A serine in the loop just beyond a helix stands out at this site, offering both a hydroxyl group and backbone atoms for hydrogen bonding. It belongs to an ArsR family transcriptional regulator from the Erythrobacter/Porphyrobacter group, and our binder is a nanobody, numbered here sequentially rather than by an antibody scheme. All structures are models, and their consequences for binding are computed estimates that no experiment has checked.

Target sequence: MSLAAAAAAQLLTIQRLEVLQLLADQPSGSANDAALCEALNAMSHVVSRDRMRELLFWLQAQGALHVLDLRMSSGMIVATLTERGHDIARGRSRIAGVAAIDGREA

Starting nanobody: QVQLVESGGGLVQAGGSLRLSCAVSGRIPDNDPTGWFRQAPGKEREFVATISRINGAPLYADSVKGRFTISRDTAKNMVFLQMNSLKIEDTALYYCAVTKVGLNANNKLTFKPLYWGQGTQVTVSS

This is the structural model for those sequences.
């Protein structure tokens, strides 16, 4: 594995964590893919809508969130945290492929 | 510990220009953008602009788009706000801040200040 490939893999784990944390800050635990994409881009993670959707489907496959697919009607998908997703976002649980957090935020 | 020191404020005539500087020190997460906020007397502090510490991507409040430019010097860990075409309404105490990116209940981008300095006064006269 090249250094570039290892760095990209690590960056993806951080982006996955950031998505979960953004959702956990919502009272509903939900946000659409366009909003999540804007937030990650503001954090300097240049992420296309298509890449965000891949990330969300991956997190759904891990049981961390549910995706409501409204692409045919509204042009968006909506992600909602599961209880497991909340636990990961707050550092109470871990999954492979999502970056670890310190468990403490100032 | 995180410290932000603003400079470059002053008195300027409407239509004029001013450049604010912010020296940032201490340990800051890479994904926390640095930005500028301002507070006029008797008003709430408002967002002006942010810049990514990693890739330099800027964001501006609608009231300053086209007139203000945020930039950075990564080597010196500094952030700048170039203010052109200044208006009397731009009079305020300008704060540099490190922010946390979030979303509000309407799925709109938010920037919550985590740390900020004491501010630098900008006064625009007619």
């Amino acid at each position: 594995m090249s250094l570039a490939a290892a760095a990209a893999a690590q960056l993806l784990t951080i982006q996955r964590l950031e998505v979960l944390q953004l959702l956990a800050d919502q009272p509903s635990g939900s946000a659409n893919d366009a909003a999540l994409c804007e937030a990650l881009n503001a954090m300097s993670h240049v992420v296309s809508r298509d890449r965000m959707r891949e990330l969300l489907f991956w997190l759904q496959a891990q049981g961390a969130l549910h995706v409501l697919d409204l692409r045919m009607s509204s042009g968006m998908i909506v992600a909602t945290l599961t209880e497991r997703g909340h636990d990961i976002a707050r550092g109470r649980s871990r999954i492979a492929g999502v970056a670890a957090i310190d468990g403490r935020e100032a | 510990q995180v410290q932000l020191v603003e400079s470059g404020g002053g008195l300027v005539q409407a239509g004029g220009s001013l450049r604010l500087s912010c020296a940032v020190s201490g340990r800051i997460p890479d994904n926390d953008p640095t930005g500028w906020f301002r507070q006029a007397p008797g008003k709430e502090r408002e967002f002006v602009a942010t810049i990514s510490r990693i890739n330099g991507a800027p964001l501006y409040a609608d009231s300053v788009k086209g007139r203000f430019t945020i930039s950075r010097d990564t080597a010196k860990n500094m952030v700048f706000l170039q203010m052109n075409s200044l208006k009397i309404e731009d009079t305020a105490l300008y704060y540099c801040a490190v922010t946390k990116v979030g979303l509000n209940a309407n799925n709109k981008l938010t920037f919550k200040p985590l740390y900020w300095g004491q501010g630098t006064q900008v006064t625009v006269s007619s």

That serine is target Ser44, and the nanobody's CDR2 gathers around it. CDR3 lies along the preceding helix, over target Ala35, Ala39 and Ala42, and reaches target Gln26. In CDR1, Asn31 hydrogen-bonds to target Glu18. Every swap below is in the nanobody, and each mutant is built on and compared with the best design so far.

We begin with Ile54Val and Ala57Tyr in CDR2 and Gly102Met in CDR3, and predicted affinity increases greatly. Val54 keeps the contact with target Ser44. Where Ala57 has no stable partner, Tyr57 rests against target Asn41, and Met102 reaches target Pro27 where glycine only grazes target Leu22. The larger side chains plausibly cover unused surface, though the credit cannot be divided. All three swaps are carried forward.

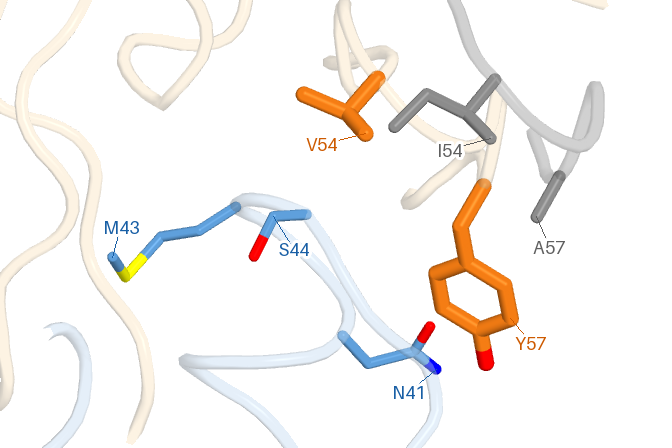
Ile54Val and Ala57Tyr near target Asn41, Met43 and Ser44, with old side chains gray, new ones orange and target residues blue. These views use one predicted model apiece and draw its polar contacts as dashes; the text goes by what most predictions agree on, which may be fewer bonds.

The mutant combining Val54Met, Leu103Tyr and Asn107Thr is predicted to bind far more weakly. It has no reliably modeled position, so we can only reason from the old contacts. Val54 touches target Ser44, Leu103 and Asn107 both lie against target Ala35, and Asn107 bonds to the backbone of target Asn32. Tyrosine may fit poorly there, and threonine may be too short for that bond.

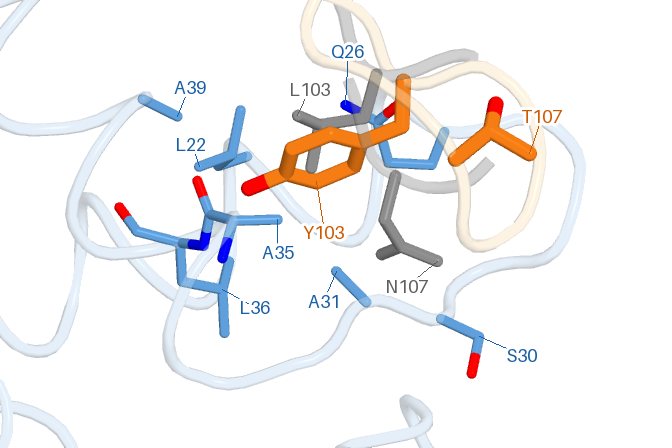
Leu103Tyr and Asn107Thr near target Gln26, Ala31 and Ala35.

With Pro33Ile in CDR1 and Lys100Asn and Phe111Trp in CDR3, predicted affinity drops sharply. Again the placement is uncertain. Lys100 normally sits against target Asp25, so asparagine removes a complementary charge. Phe111 touches target Ala42 and Pro33 skims it, and larger replacements could crowd that spot.

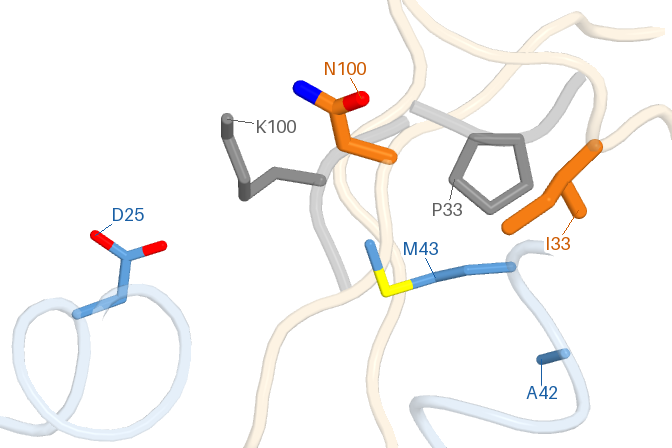
Pro33Ile and Lys100Asn near target Asp25, Ala42 and Met43.

Ser52Ala together with Leu103Ile is expected to help. Position 52 trades a hydrogen bond to the backbone of target Met43 for close contact with target Ala42 and Ser44. Leu103 leans on target Ala35, whereas Ile103 also meets target Leu22, Ala31, Leu36 and Ala39. Isoleucine branches nearer the backbone, a shape that seems to suit this hydrophobic pocket. The backbones of Val54 and Asn55 also gain bonds to target Ser44. This becomes the best design so far.

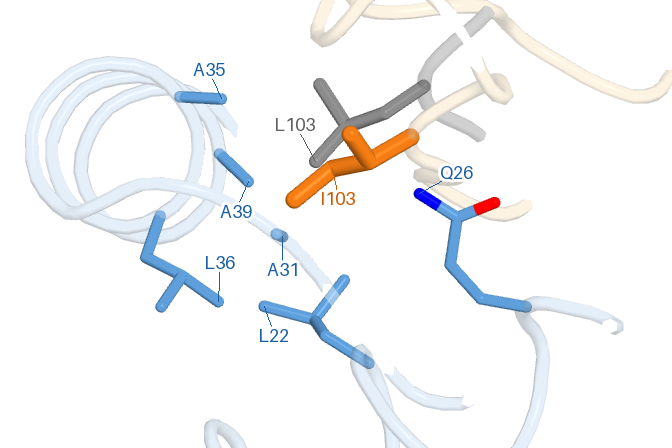
Leu103Ile among target Leu22, Ala31, Ala35, Leu36 and Ala39.

Next come Asn55Ile, Tyr57Phe and Leu109Gly, and predicted affinity decreases steeply. No dependable complex emerges. The swaps remove an amide beside target Ser44, a hydroxyl from the ring beside target Asn41, and the whole side chain that covers target Glu38 and Ala39. Any of these losses could matter.

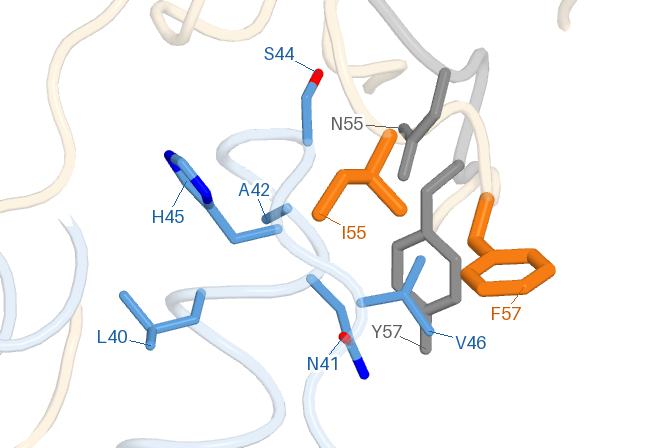
Asn55Ile and Tyr57Phe, overlaid on the earlier design's pose, near target Asn41, Ser44 and His45.

A mutant carrying Val54His and Tyr57Asn is predicted to bind more weakly. Asn57 hydrogen-bonds to target Asn41 in place of the ring contact. His54 still touches target Ser44, but the backbones at 54 and 55 lose their bonds to it, and Ala52 loses contact. New hydrogen bonds need not pay off, since polar groups must give up water to make them.

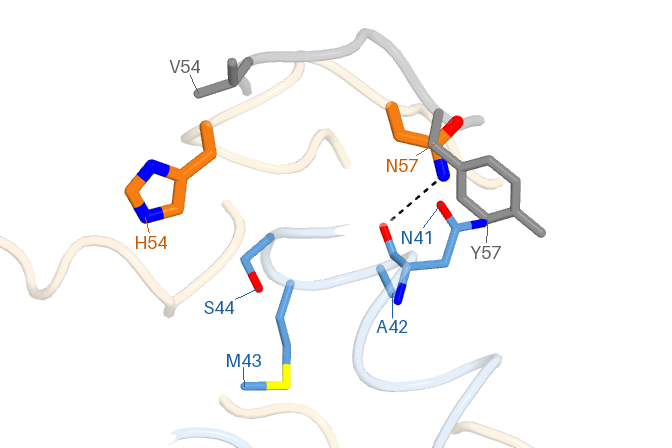
Tyr57Asn and Val54His near target Asn41, Ala42, Met43 and Ser44.

Pairing Asp30Phe in CDR1 with Val101Leu in CDR3 is expected to hurt. The nanobody shifts, and position 30 goes from brushing target Met43 and Ser44 to brushing target Gln21. Leu101 keeps target Ala39 and Met43 and gains a backbone bond to target Gln26, but loses target Ala42. Valine's compactness may let it sit better on this helix.

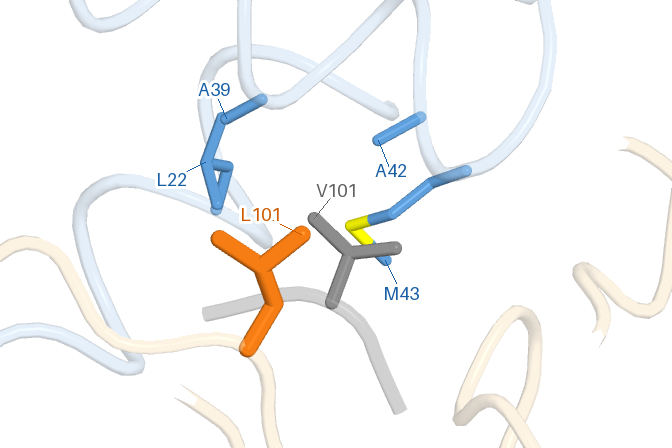
Val101Leu near target Leu22, Ala39, Ala42 and Met43.

For Asn31Leu with Leu109Tyr, predicted affinity decreases a great deal. Position 31 moves from target Met43 to target Glu18, whose charge leucine cannot complement. Tyr109 adds target Ala42 to leucine's contacts, but the nanobody is displaced and CDR2 loses backbone bonds to target Ser44. A local gain may be costing the fit elsewhere.

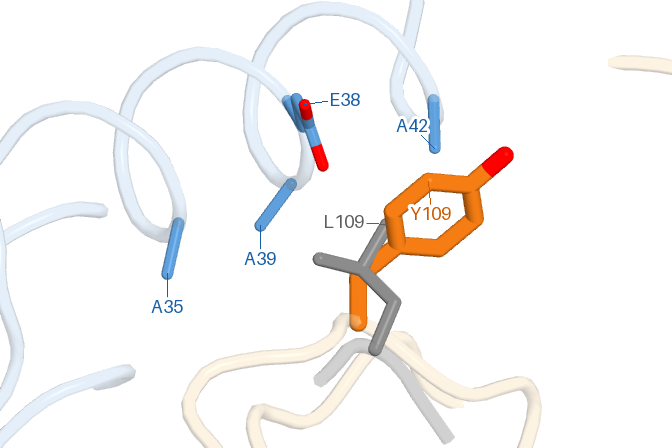
Leu109Tyr beside target Ala35, Glu38, Ala39 and Ala42.

Asn55Gln and Asn107Ile give a mutant predicted to bind much more weakly. Gln55 bonds backbone to backbone with target Ser44 and His45, while Val54 loses its bond to target Ser44. Ile107 still touches target Ala35, but a hydrocarbon side chain cannot replace asparagine's hydrogen bond to the backbone of target Asn32, a likely part of the cost.

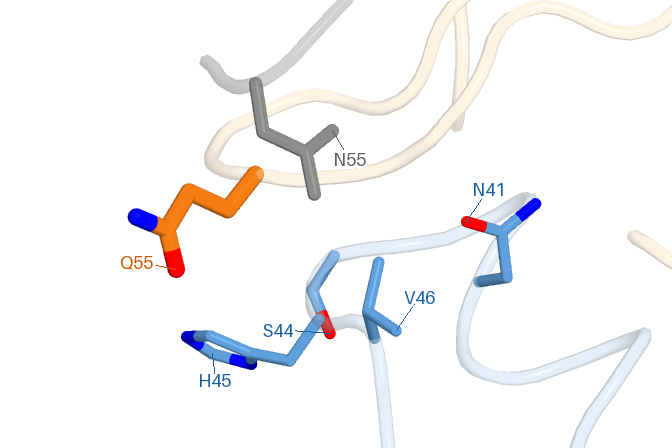
Asn55Gln beside target Asn41, Ser44, His45 and Val46.

Introducing Pro33Leu and Leu109Glu is expected to hurt severely. The model cannot place this mutant with confidence. Glutamate would put a negative charge where leucine meets target Glu38, inviting repulsion, and losing proline may loosen CDR1 near target Ala42.

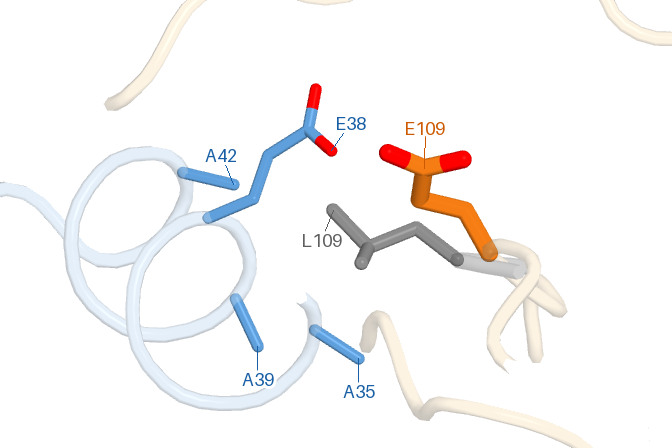
Leu109Glu, overlaid on the earlier design's pose, near target Glu38, Ala39 and Ala42.

When Tyr57Ala, Leu109Tyr and Phe111Leu are combined, predicted affinity falls a long way. Ala57 gives up target Asn41, and Leu111 no longer reaches target Ala42. As before, Tyr109 extends to target Ala42 in a shifted complex with less contact at target Ser44. The shift also brings the binder's Asp32 near target Asp25, an unfavorable meeting of like charges.

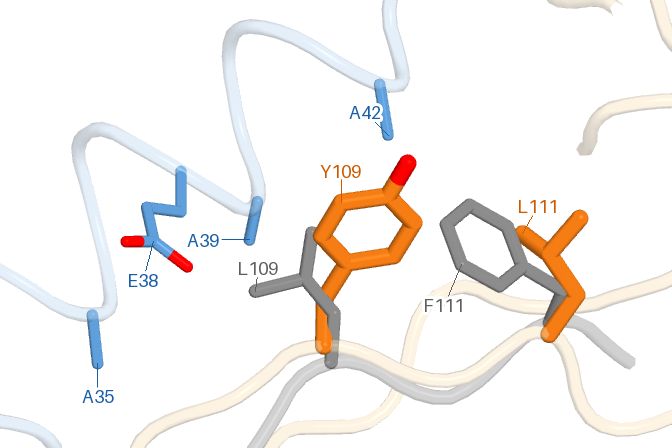
Leu109Tyr and Phe111Leu near target Glu38, Ala39 and Ala42.

Met102Gly and Ile103Leu restore two starting residues, and predicted affinity decreases. Glycine gives up the contact that Met102 now makes with target Asp25. Leucine holds target Ala35, Leu36 and Ala39 but loses target Leu22, Ala31 and the backbone bond to target Gln26. This supports the Met102 and Ile103 pair without separating their contributions.

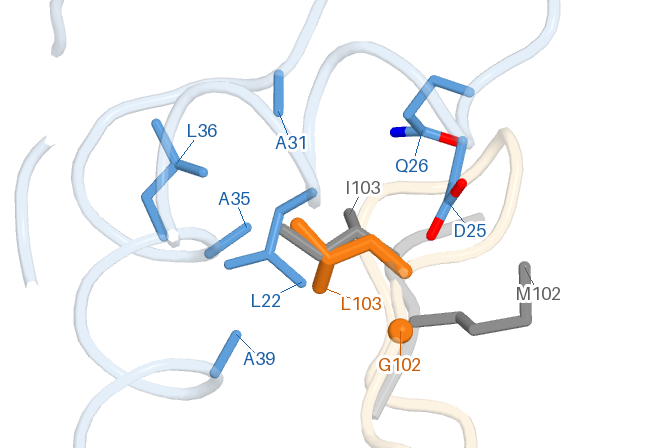
Ile103Leu and Met102Gly near target Leu22, Asp25, Gln26 and Ala31.

With Asp32His in CDR1 and Asn104Asp in CDR3, the nanobody is predicted to bind more tightly. The contacts do not explain why. Neither residue at binder position 32 touches the target consistently, and position 104 keeps its backbone bond to target Gln26. Moving a negative charge away from target Asp25 might help, but that is conjecture. Both swaps join the best design so far.

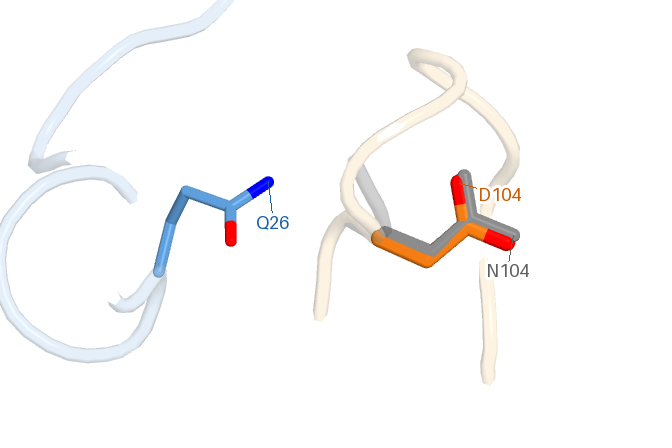
Asn104Asp beside target Gln26.

Leu59Met in CDR2, made along with Ile103Tyr, is expected to hurt badly. Met59 turns a glancing contact with target Glu38 into a steady one. Tyr103 occupies the pocket and bonds to the backbone of target Ala35 and Leu36, but loses target Ala31. Meanwhile Asp104 loses its bond to target Gln26, and Asn107 leaves target Asn32 for Gln26. The bulky ring probably dislodges its neighbors.

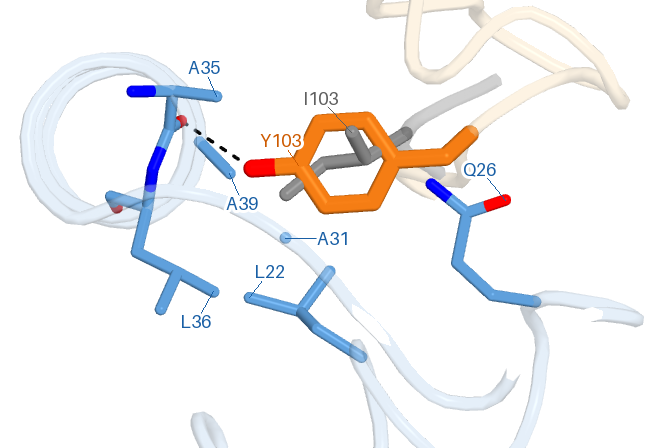
Ile103Tyr among target Leu22, Gln26, Ala31, Ala35 and Leu36.

Predicted affinity decreases with Asn55His and Leu109Phe. In the best design so far, Asn55 bonds to both the side chain and backbone of target Asn41. Histidine gives these up and lies along target Ser44, His45 and Val46. Phe109 reaches target Ala42, but Ala52 loses contact with that residue and with target Ser44, suggesting that the rings disturb the seating of CDR2.

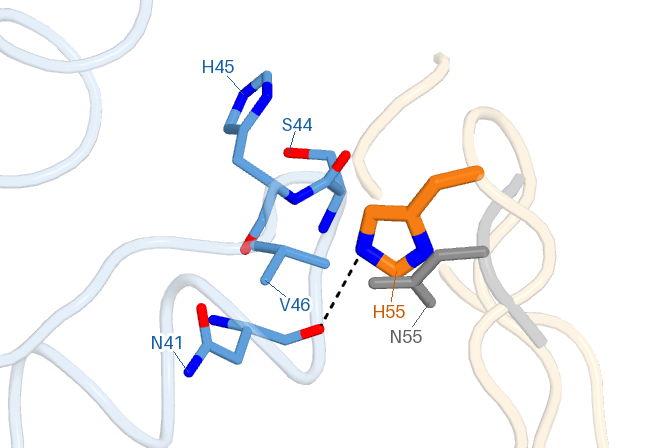
Asn55His beside target Asn41, Ser44, His45 and Val46.

The combination of Tyr57Phe, Asn107Val and Leu109Asn is predicted to bind far more weakly. Phe57 preserves the contact with target Asn41, so suspicion falls on CDR3. Val107 loses target Asn32 and Ala35, and Asp104 loses target Gln26. Asn109 bonds to the backbone of target Glu38 but no longer covers the helix as leucine does.

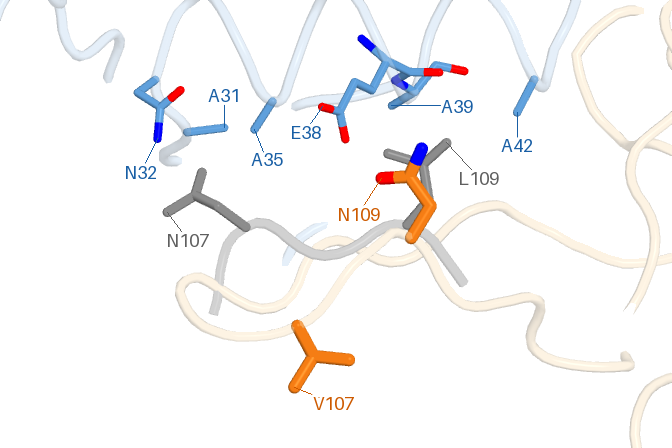
Leu109Asn and Asn107Val near target Asn32, Ala35, Glu38 and Ala39.

Arg27Tyr in CDR1, Arg53Gln and Leu109His are together expected to hurt. Position 27 stays peripheral, with tyrosine just grazing target Arg104. Gln53 loses arginine's backbone bond to target Ser44. His109 keeps leucine's contacts and adds a hydrogen bond to target Glu38, but Ala52 leaves target Ala42. Removing two positive charges may also be costly at a site with several acidic residues.

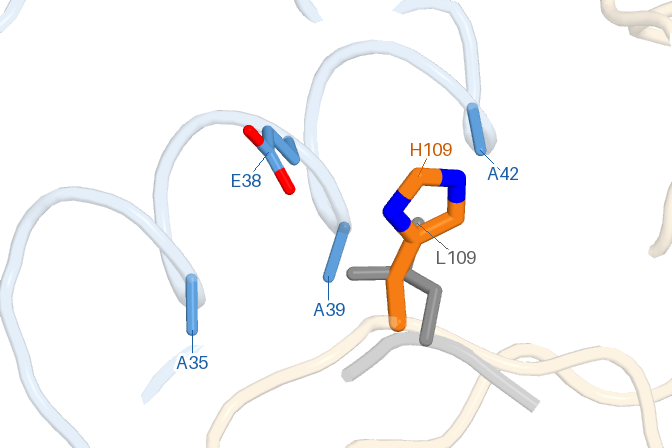
Leu109His beside target Ala35, Glu38, Ala39 and Ala42.

The best design overall carries Asp32His, Ser52Ala, Ile54Val, Ala57Tyr, Gly102Met, Leu103Ile and Asn104Asp. It is predicted to bind much more tightly than the starting nanobody, and its interface is modeled with confidence.

Final nanobody: QVQLVESGGGLVQAGGSLRLSCAVSGRIPDNHPTGWFRQAPGKEREFVATIARVNGYPLYADSVKGRFTISRDTAKNMVFLQMNSLKIEDTALYYCAVTKVMIDANNKLTFKPLYWGQGTQVTVSS

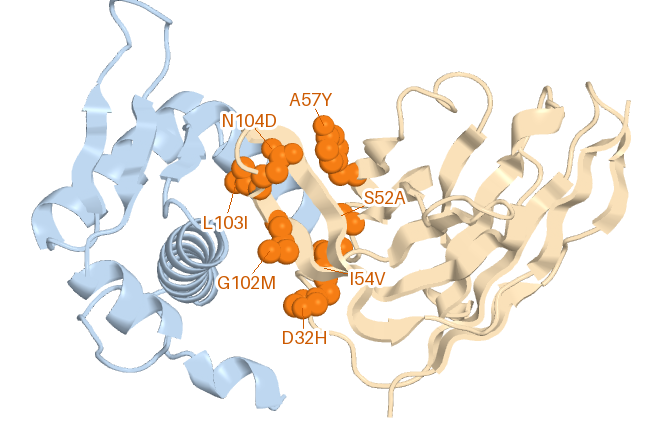
The whole final complex, with the target pale blue, the nanobody pale orange and side chains that differ from the start as orange spheres.

What does this target want? Since the swaps come in groups, preferences at single positions are inferences. The predictions favor nonpolar side chains of matched size along its alanine-rich helix: the binder's Ile103 in the pocket by target Leu22 and Leu36, Val101 against target Ala39, Ala42 and Met43, Leu109 over target Glu38 and Ala39, and Phe111 at target Ala42. In CDR2 they favor small Ala52 and Val54, backbone bonds from positions 53 to 55 to target Ser44, and the amide of Asn55 and ring of Tyr57 at target Asn41.

Around this core, the models favor Asn107 bonding to the backbone of target Asn32, the backbone at 104 bonding to target Gln26, and Asn31 bonding to target Glu18. At target Asp25 they favor a salt bridge from Lys100, with Met102 alongside. They argue against tyrosine at 103, losing the amide at 107, and replacing Asn55, Pro33 or Leu109, as well as against extra contacts that come at the price of the hold on target Ser44.